# Nanobody recognition of a GIY-YIG nuclease family protein

The target was a GIY-YIG nuclease family protein from Eubacteriales.

Target sequence: MTERQKQLRDAYKAMKPPMGVYIFECLPTGKAYLGAAQDLRGRMNGTRFKLESGFYPCKSLLADWKQYGSEQFRIEVLETLAYDEKDEARTDYREDLEALRDLIAERYPEHEFLRT

Starting nanobody, numbered sequentially along the chain: QVQLVESGGGLVQAGGSLRLSCAASRSDIDFLLIGWYRQAPGKQRELVADIFQSGNIFYADSVKGRFTIARDNAKNTAYLQMNSLKPEDTAVYYCNAYEYGSLREQLWGQGTQVTVSS

All structures, and all gains, losses and neutral effects described here, were computed rather than measured.

Candidate 1. Versus the starting nanobody, the pair S54T and L103Y was predicted to bind better. In CDR2, S54 had hydrogen-bonded to E79 on a target strand, and threonine kept that bond while also packing against the glutamate. In CDR3, binder L103 had rested on D96 in a target helix, whereas the larger tyrosine reached target L81, D96, A99 and L103. Either the added methyl group or the broad ring could have buried more surface, so neither could be credited alone. This candidate became the parent sequence, the basis for further mutations.

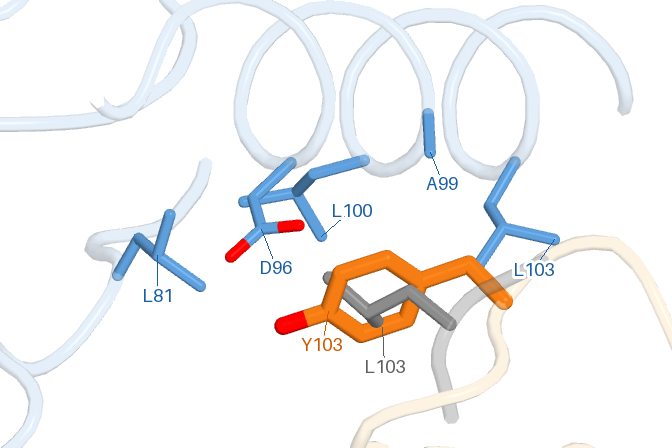
L103Y beside target L81, D96, A99, L100 and L103, with the old side chain gray, the new one orange and the target's residues blue. Only one of the repeated predictions is pictured each time, with dashes for its possible hydrogen bonds; the text counts only contacts that most of the models share.

Candidate 2. After F52Q and Y100E, the binder was expected to bind far more loosely, and no reliable pose was found. F52 of CDR2 had packed against target E79, L100, I104 and R107, spanning strand and helix, while Y100 of CDR3 had only grazed target A82. Polar glutamine would be a poor substitute for a ring against leucine and isoleucine, and the new glutamate brought negative charge toward an acidic surface. The wider contacts of F52 made its loss the likelier cause, though the effects were not separated. Both mutations were discarded.

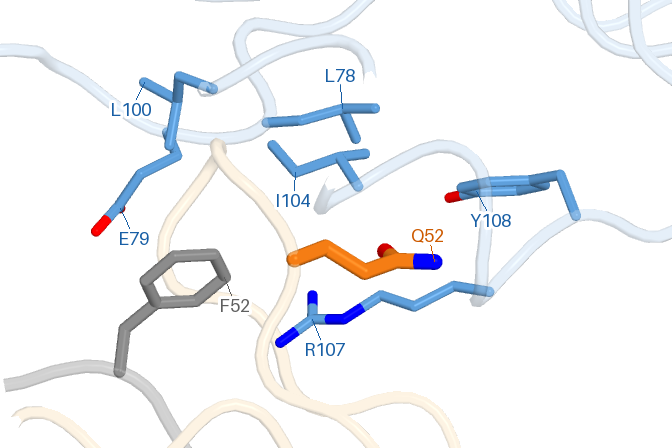
F52Q, laid onto the parent's pose, with target L78, E79, L100, I104, R107 and Y108.

Candidate 3. As a variant of the parent sequence, L32F was a weaker binder in the predictions. L32 of CDR1 had lain at the fringe of target L100 and L103, and phenylalanine packed against both. However, binder Y103 lost its contact with target L103. The new ring may have competed with the tyrosine for the same hydrophobic patch, so that closer packing at one position came at a neighbor's expense. Leucine was retained.

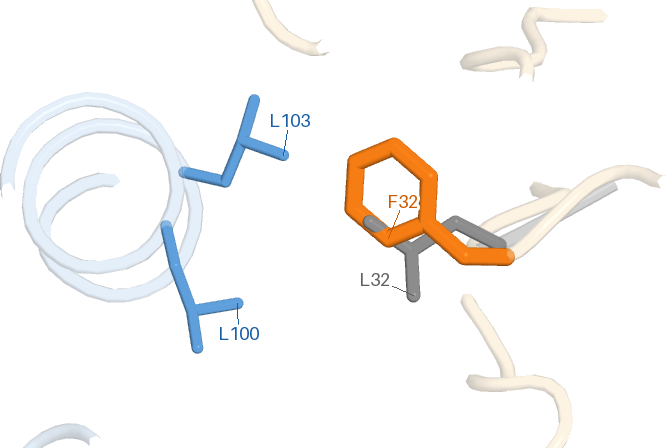
L32F next to target L100 and L103.

Candidate 4. Introducing F58Y and Y103L produced essentially no shift in predicted binding. At CDR2 position 58, tyrosine lay against target R107 as phenylalanine had. Leucine at binder position 103 kept the contacts with target D96 and A99 but gave up target L81 and L103, while neighboring binder R104 settled against target A99. The tyrosine's longer reach therefore seemed dispensable, perhaps because R104 partly compensated. The parent sequence was unchanged.

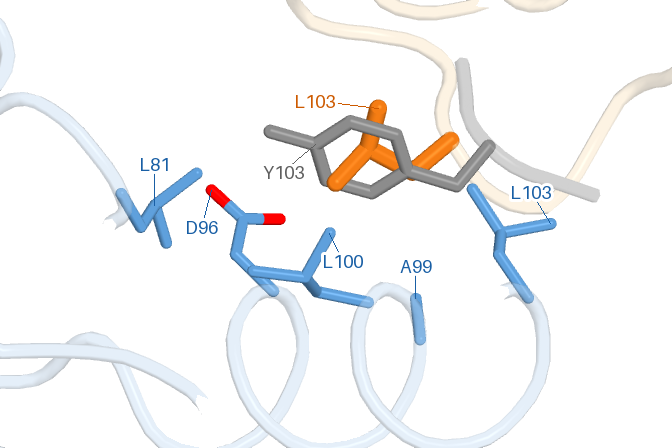
Y103L with target L81, D96, A99, L100 and L103.

Candidate 5. Versus the parent sequence, T54A with R104Y bound worse in the model. Alanine, lacking a hydroxyl, lost both the hydrogen bond and the packing with target E79. In CDR3, R104 had only brushed target A99, and its replacement packed on target L81 and D96 in a shifted pose. Binder L32 gained contact with target L100, binder Y37 met target E106, and binder Y98 hydrogen-bonded to the backbone of target D96. In exchange, binder N56 lost its bonds to the target L78 backbone and from its own backbone to target R107, and binder Y103 left target D96. The new contacts apparently did not repay the loosened CDR2 attachment, and neither mutation was kept.

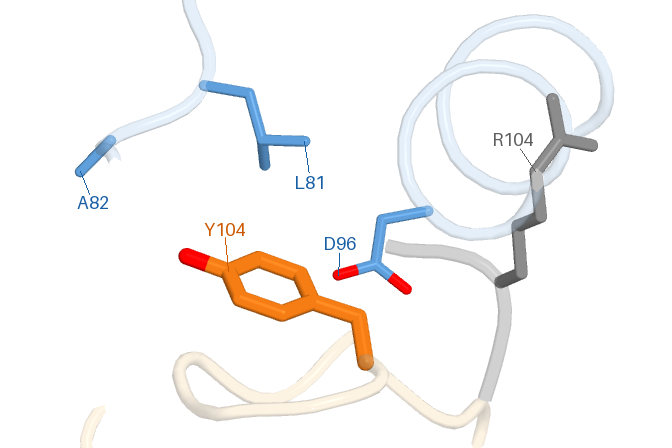
R104Y with target L81, A82 and D96, the old binder laid onto the new pose.

Candidate 6. After Y98L and Y103I, both in CDR3, predicted binding was far looser. Leucine at position 98 still touched target L103, but isoleucine at position 103 kept only target D96, losing target L81, A99 and L103. Binder T54 also stopped packing on target E79. Binder Y37 gained packing and a hydrogen bond with target E106, and binder R104 formed a salt bridge with target D96. Replacing both rings with smaller aliphatic groups plausibly left the helix poorly covered despite these gains, although the blame could not be divided. The candidate was set aside.

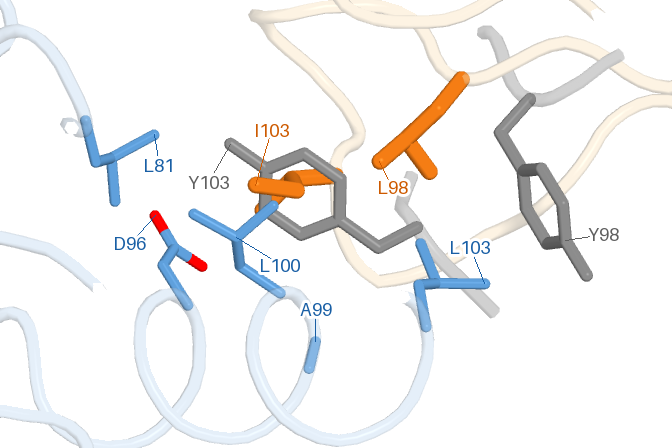
Y103I and Y98L with target L81, D96, A99, L100 and L103.

Candidate 7. As a variant of the parent sequence, F52K was predicted to be a far weaker binder, with no dependable pose. This single mutation isolated the ring that had sat among target E79, L100, I104 and R107. Lysine might in principle have paired with E79, but it would also have placed a positive charge beside R107 and against nonpolar side chains. The site appeared to need a flat hydrophobic group, consistent with the glutamine result in candidate 2. F52 stayed.

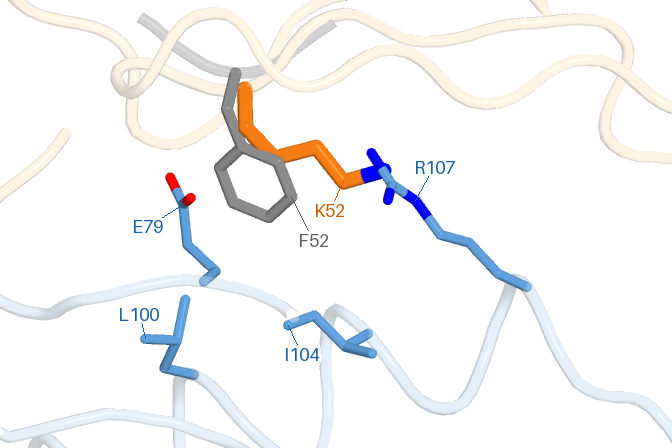
F52K, laid onto the parent's pose, among target E79, L100, I104 and R107.

Candidate 8. Introducing Y103L and Q106S gave an improvement in predicted binding. As in candidate 4, the leucine packed on target D96 and A99, the tyrosine's contacts with target L81 and L103 disappeared, and binder R104 moved against target A99. Neither glutamine nor serine at CDR3 position 106 touched the target consistently, so the contacts did not explain the gain. Because Y103L had been part of a neutral pair earlier, an indirect effect of the serine on the loop was possible, but Q106S was not tested alone. Both mutations entered the parent sequence.

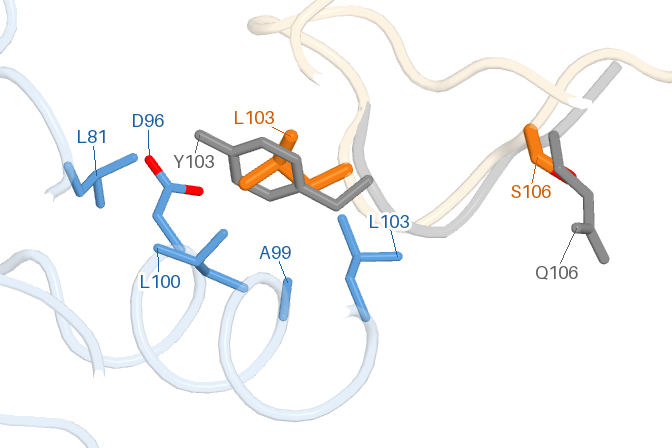
Y103L and Q106S, with target L81, D96, A99, L100 and L103.

Candidate 9. Versus the new parent sequence, F58Y alone was computed to bind about equally well. Both rings packed on target R107, a familiar arrangement because aromatic faces associate favorably with arginine. The added hydroxyl found no steady partner on the target and seemed to bring neither benefit nor cost. Phenylalanine was retained.

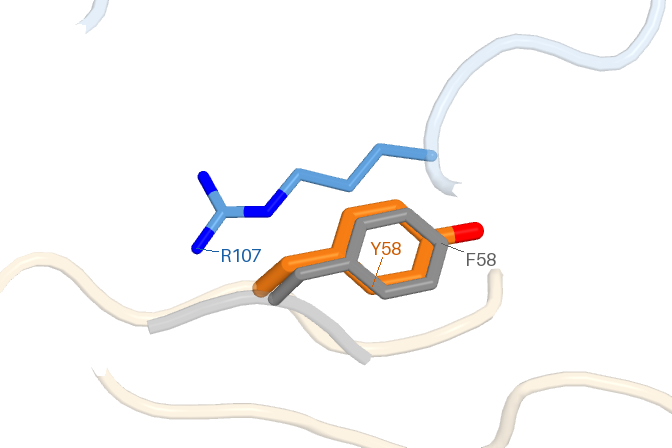
F58Y against target R107.

Candidate 10. After F58L and L103F, the binder was expected to bind far more loosely, and it could not be placed with confidence. F58 had covered target R107, and binder L103 had rested on target D96 and A99. Since position 103 had already accommodated tyrosine, ring size there was an unconvincing explanation. Loss of the aromatic face against the arginine was more plausible, though unproven in a double mutant. Neither change was carried forward.

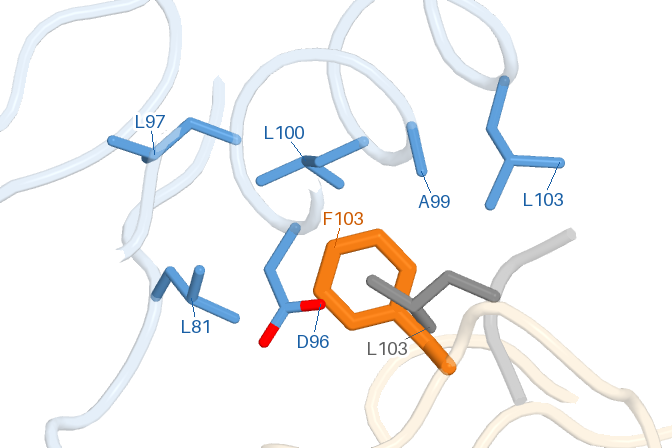
L103F with target L81, D96, L97, A99, L100 and L103.

Candidate 11. As a variant of the parent sequence, L33W with N56V was a far weaker binder by prediction and had no credible pose. L33 of CDR1 had packed on target L103. N56 of CDR2 had hydrogen-bonded to the backbone of target L78 and had engaged target R107 through both side chain and backbone. Valine could not supply the side-chain bonds, and tryptophan may have been too large for the space at the helix. Either could have disrupted the interface, and both were dropped.

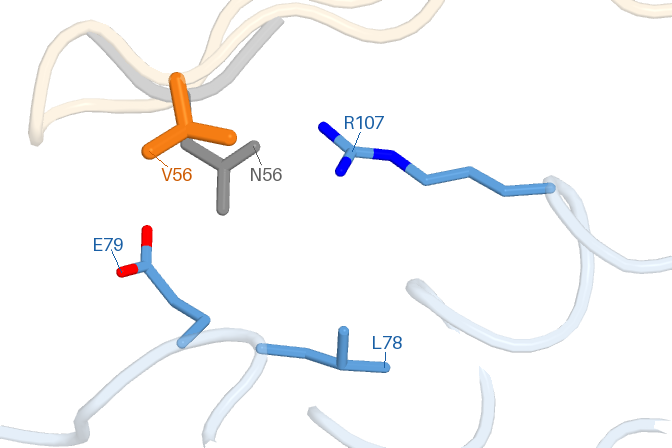
N56V, laid onto the parent's pose, with target L78, E79 and R107.

Candidate 12. Introducing L32F and T54M brought a large decline in predicted binding and left the pose unresolved. Binder L32 had been in marginal contact with target L100 and L103, and binder T54 had hydrogen-bonded to target E79. L32F alone had been unfavorable in an earlier parent, but less severely. Methionine probably added to the damage by replacing a compact hydrogen-bond donor with a long nonpolar chain beside a carboxylate. The parent sequence stood.

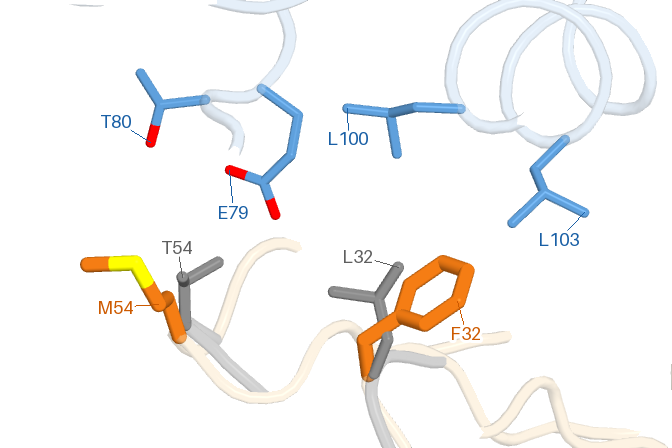
T54M and L32F, laid onto the parent's pose, with target E79, T80, L100 and L103.

Candidate 13. Versus the parent sequence, the CDR2 pair D50R and I57E was predicted to bind far worse, without a trustworthy pose. D50 had formed a salt bridge with target R107, which I57 had only skimmed. The charge reversal would have removed that bridge and set one arginine against another. A glutamate at the more peripheral position 57 evidently offered no rescue, and it may have carried a cost of its own. Both mutations were rejected.

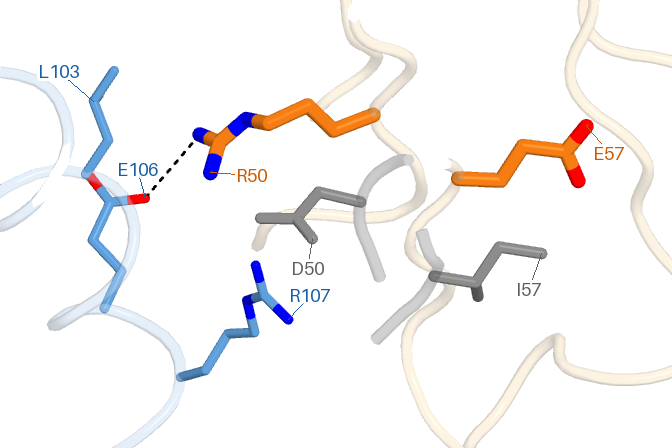
D50R and I57E with target L103, E106 and R107.

Candidate 14. After I34M, the binder was expected to bind more tightly. Neither side chain at this CDR1 position made steady contact with the target, so no direct interaction accounted for the result. The position usually points into the core of a nanobody, where methionine is common, and repacking there may have adjusted the support for neighboring binder L33. The mutation became part of the parent sequence.

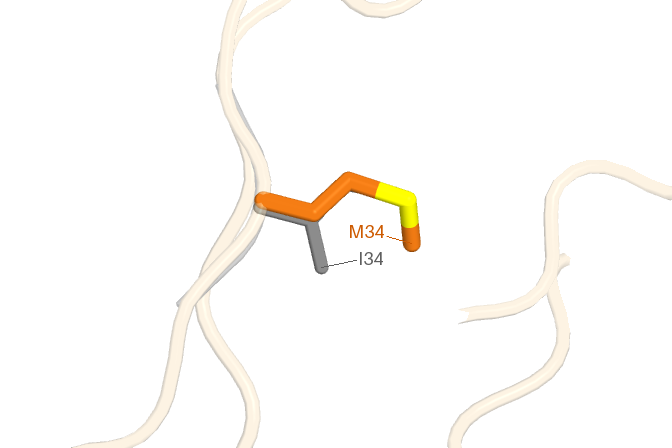
I34M, with no target residue close enough to be drawn.

Candidate 15. As a variant of the parent sequence now carrying M34, F58Y was about an equally effective binder in the model. Tyrosine again took over the packing of phenylalanine on target R107. Agreement with candidate 9 supported the view that the shared ring mattered and the hydroxyl did not. F58 remained.

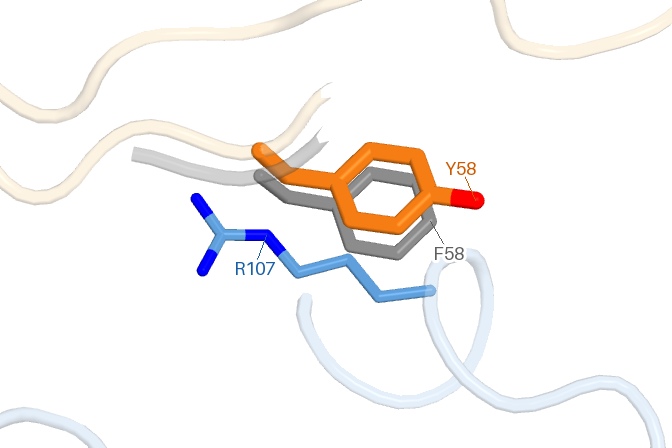
F58Y beside target R107.

Candidate 16. Introducing F52I and F58L led to a steep decline in predicted binding, and no convincing pose emerged. Both CDR2 rings had contacted target R107, and F52 had also packed on target E79, L100 and I104. The replacements were hydrophobic, but smaller and branched. Nonpolar character alone thus seemed insufficient at one or both positions, in keeping with the other F58L combination in candidate 10. Both phenylalanines were kept.

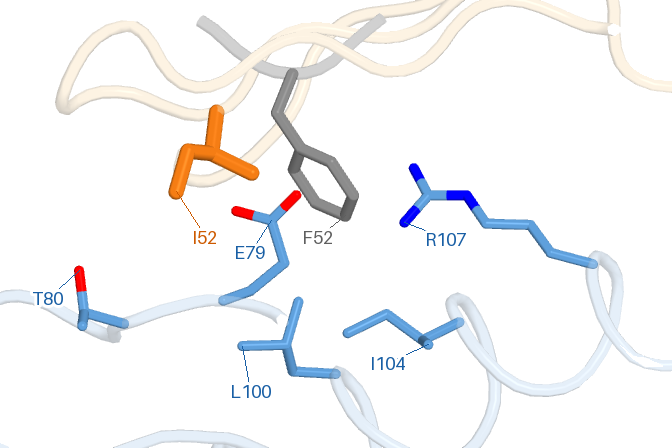
F52I with target E79, T80, L100, I104 and R107.

Candidate 17. Versus the parent sequence, F52W with Y98F was computed to bind far worse and yielded no reliable pose. Both mutations preserved aromatic character. Tryptophan, however, may have overfilled the space that F52 had occupied among target E79, L100, I104 and R107. Binder Y98 had packed on target L103 with no steady hydrogen bond to the target, so removing its hydroxyl looked the milder change, although a role within the nanobody could not be excluded. Neither mutation was adopted.

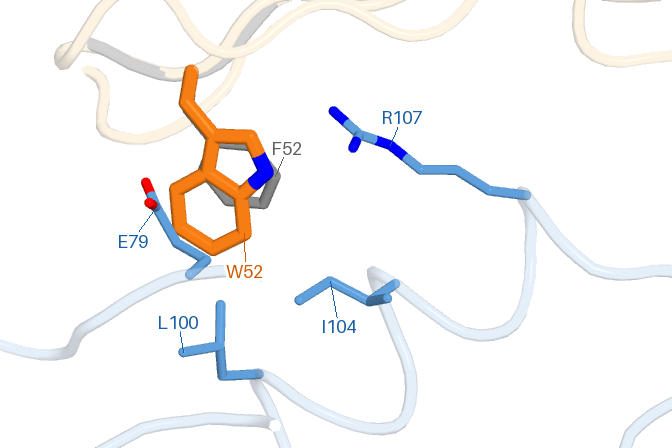
F52W, laid onto the parent's pose, with target E79, L100, I104 and R107.

Candidate 18. After Q53D, the binder was expected to bind much as before. Neither glutamine nor aspartate at this CDR2 position held a steady contact with the target. Elsewhere, binder L103 lost a contact with target L100, with no evident penalty. Position 53 probably faced away from the interface enough to tolerate a charge, despite lying between F52 and T54. Glutamine was retained.

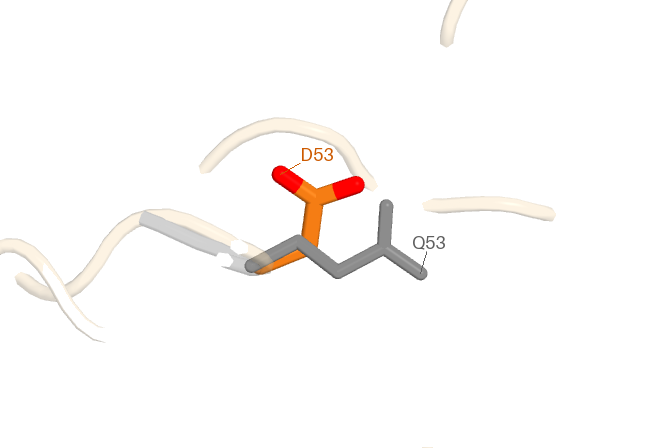
Q53D, with no target residue near enough to be drawn.

The best design overall was candidate 14, which differed from the start by I34M, S54T and Q106S, position 103 having returned to leucine. It was predicted to bind far better than the starting nanobody, through a confidently modelled interface.

Final sequence: QVQLVESGGGLVQAGGSLRLSCAASRSDIDFLLMGWYRQAPGKQRELVADIFQTGNIFYADSVKGRFTIARDNAKNTAYLQMNSLKPEDTAVYYCNAYEYGSLRESLWGQGTQVTVSS

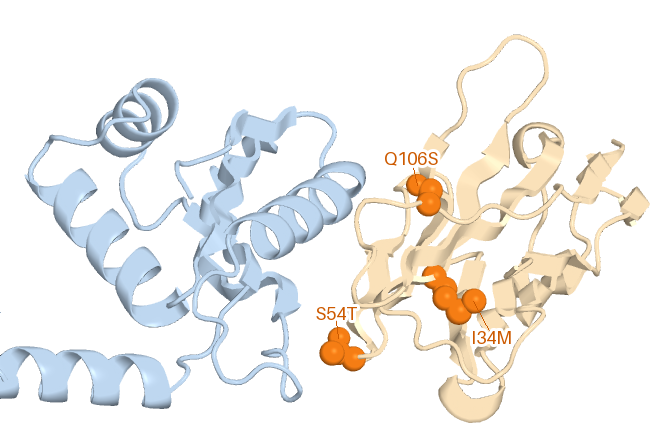
The whole final complex, with the target pale blue, the binder pale orange and the side chains that differ from the start as orange spheres.

The predictions favored a binder that surrounded target R107 and held the adjacent strand, chiefly through CDR2. This called for an acidic residue at position 50 to pair with the arginine, phenylalanine at 52 to fit against target L100 and I104, and phenylalanine or tyrosine at 58. Along the strand, they favored a small hydroxyl-bearing residue at 54 for target E79 and an asparagine at 56 linking the target L78 backbone to R107. Several of these preferences rested on paired mutations and were correspondingly less certain.

On the target helix, the favored design placed binder L33 and Y98 against target L103, and framework L47 against target E106 and R107. Binder L103 covered target A99, L100 and L103, with tyrosine also tolerated at that position, while binder R104 packed on target A99 and formed a salt bridge with target D102. M34, and possibly S106, helped without touching the target. The predictions argued against replacing F52, reversing the charge at 50, removing hydrogen-bonding groups at 54 or 56, trading the rings at 58 or 98 for leucine, and adding bulk at 32 or 33.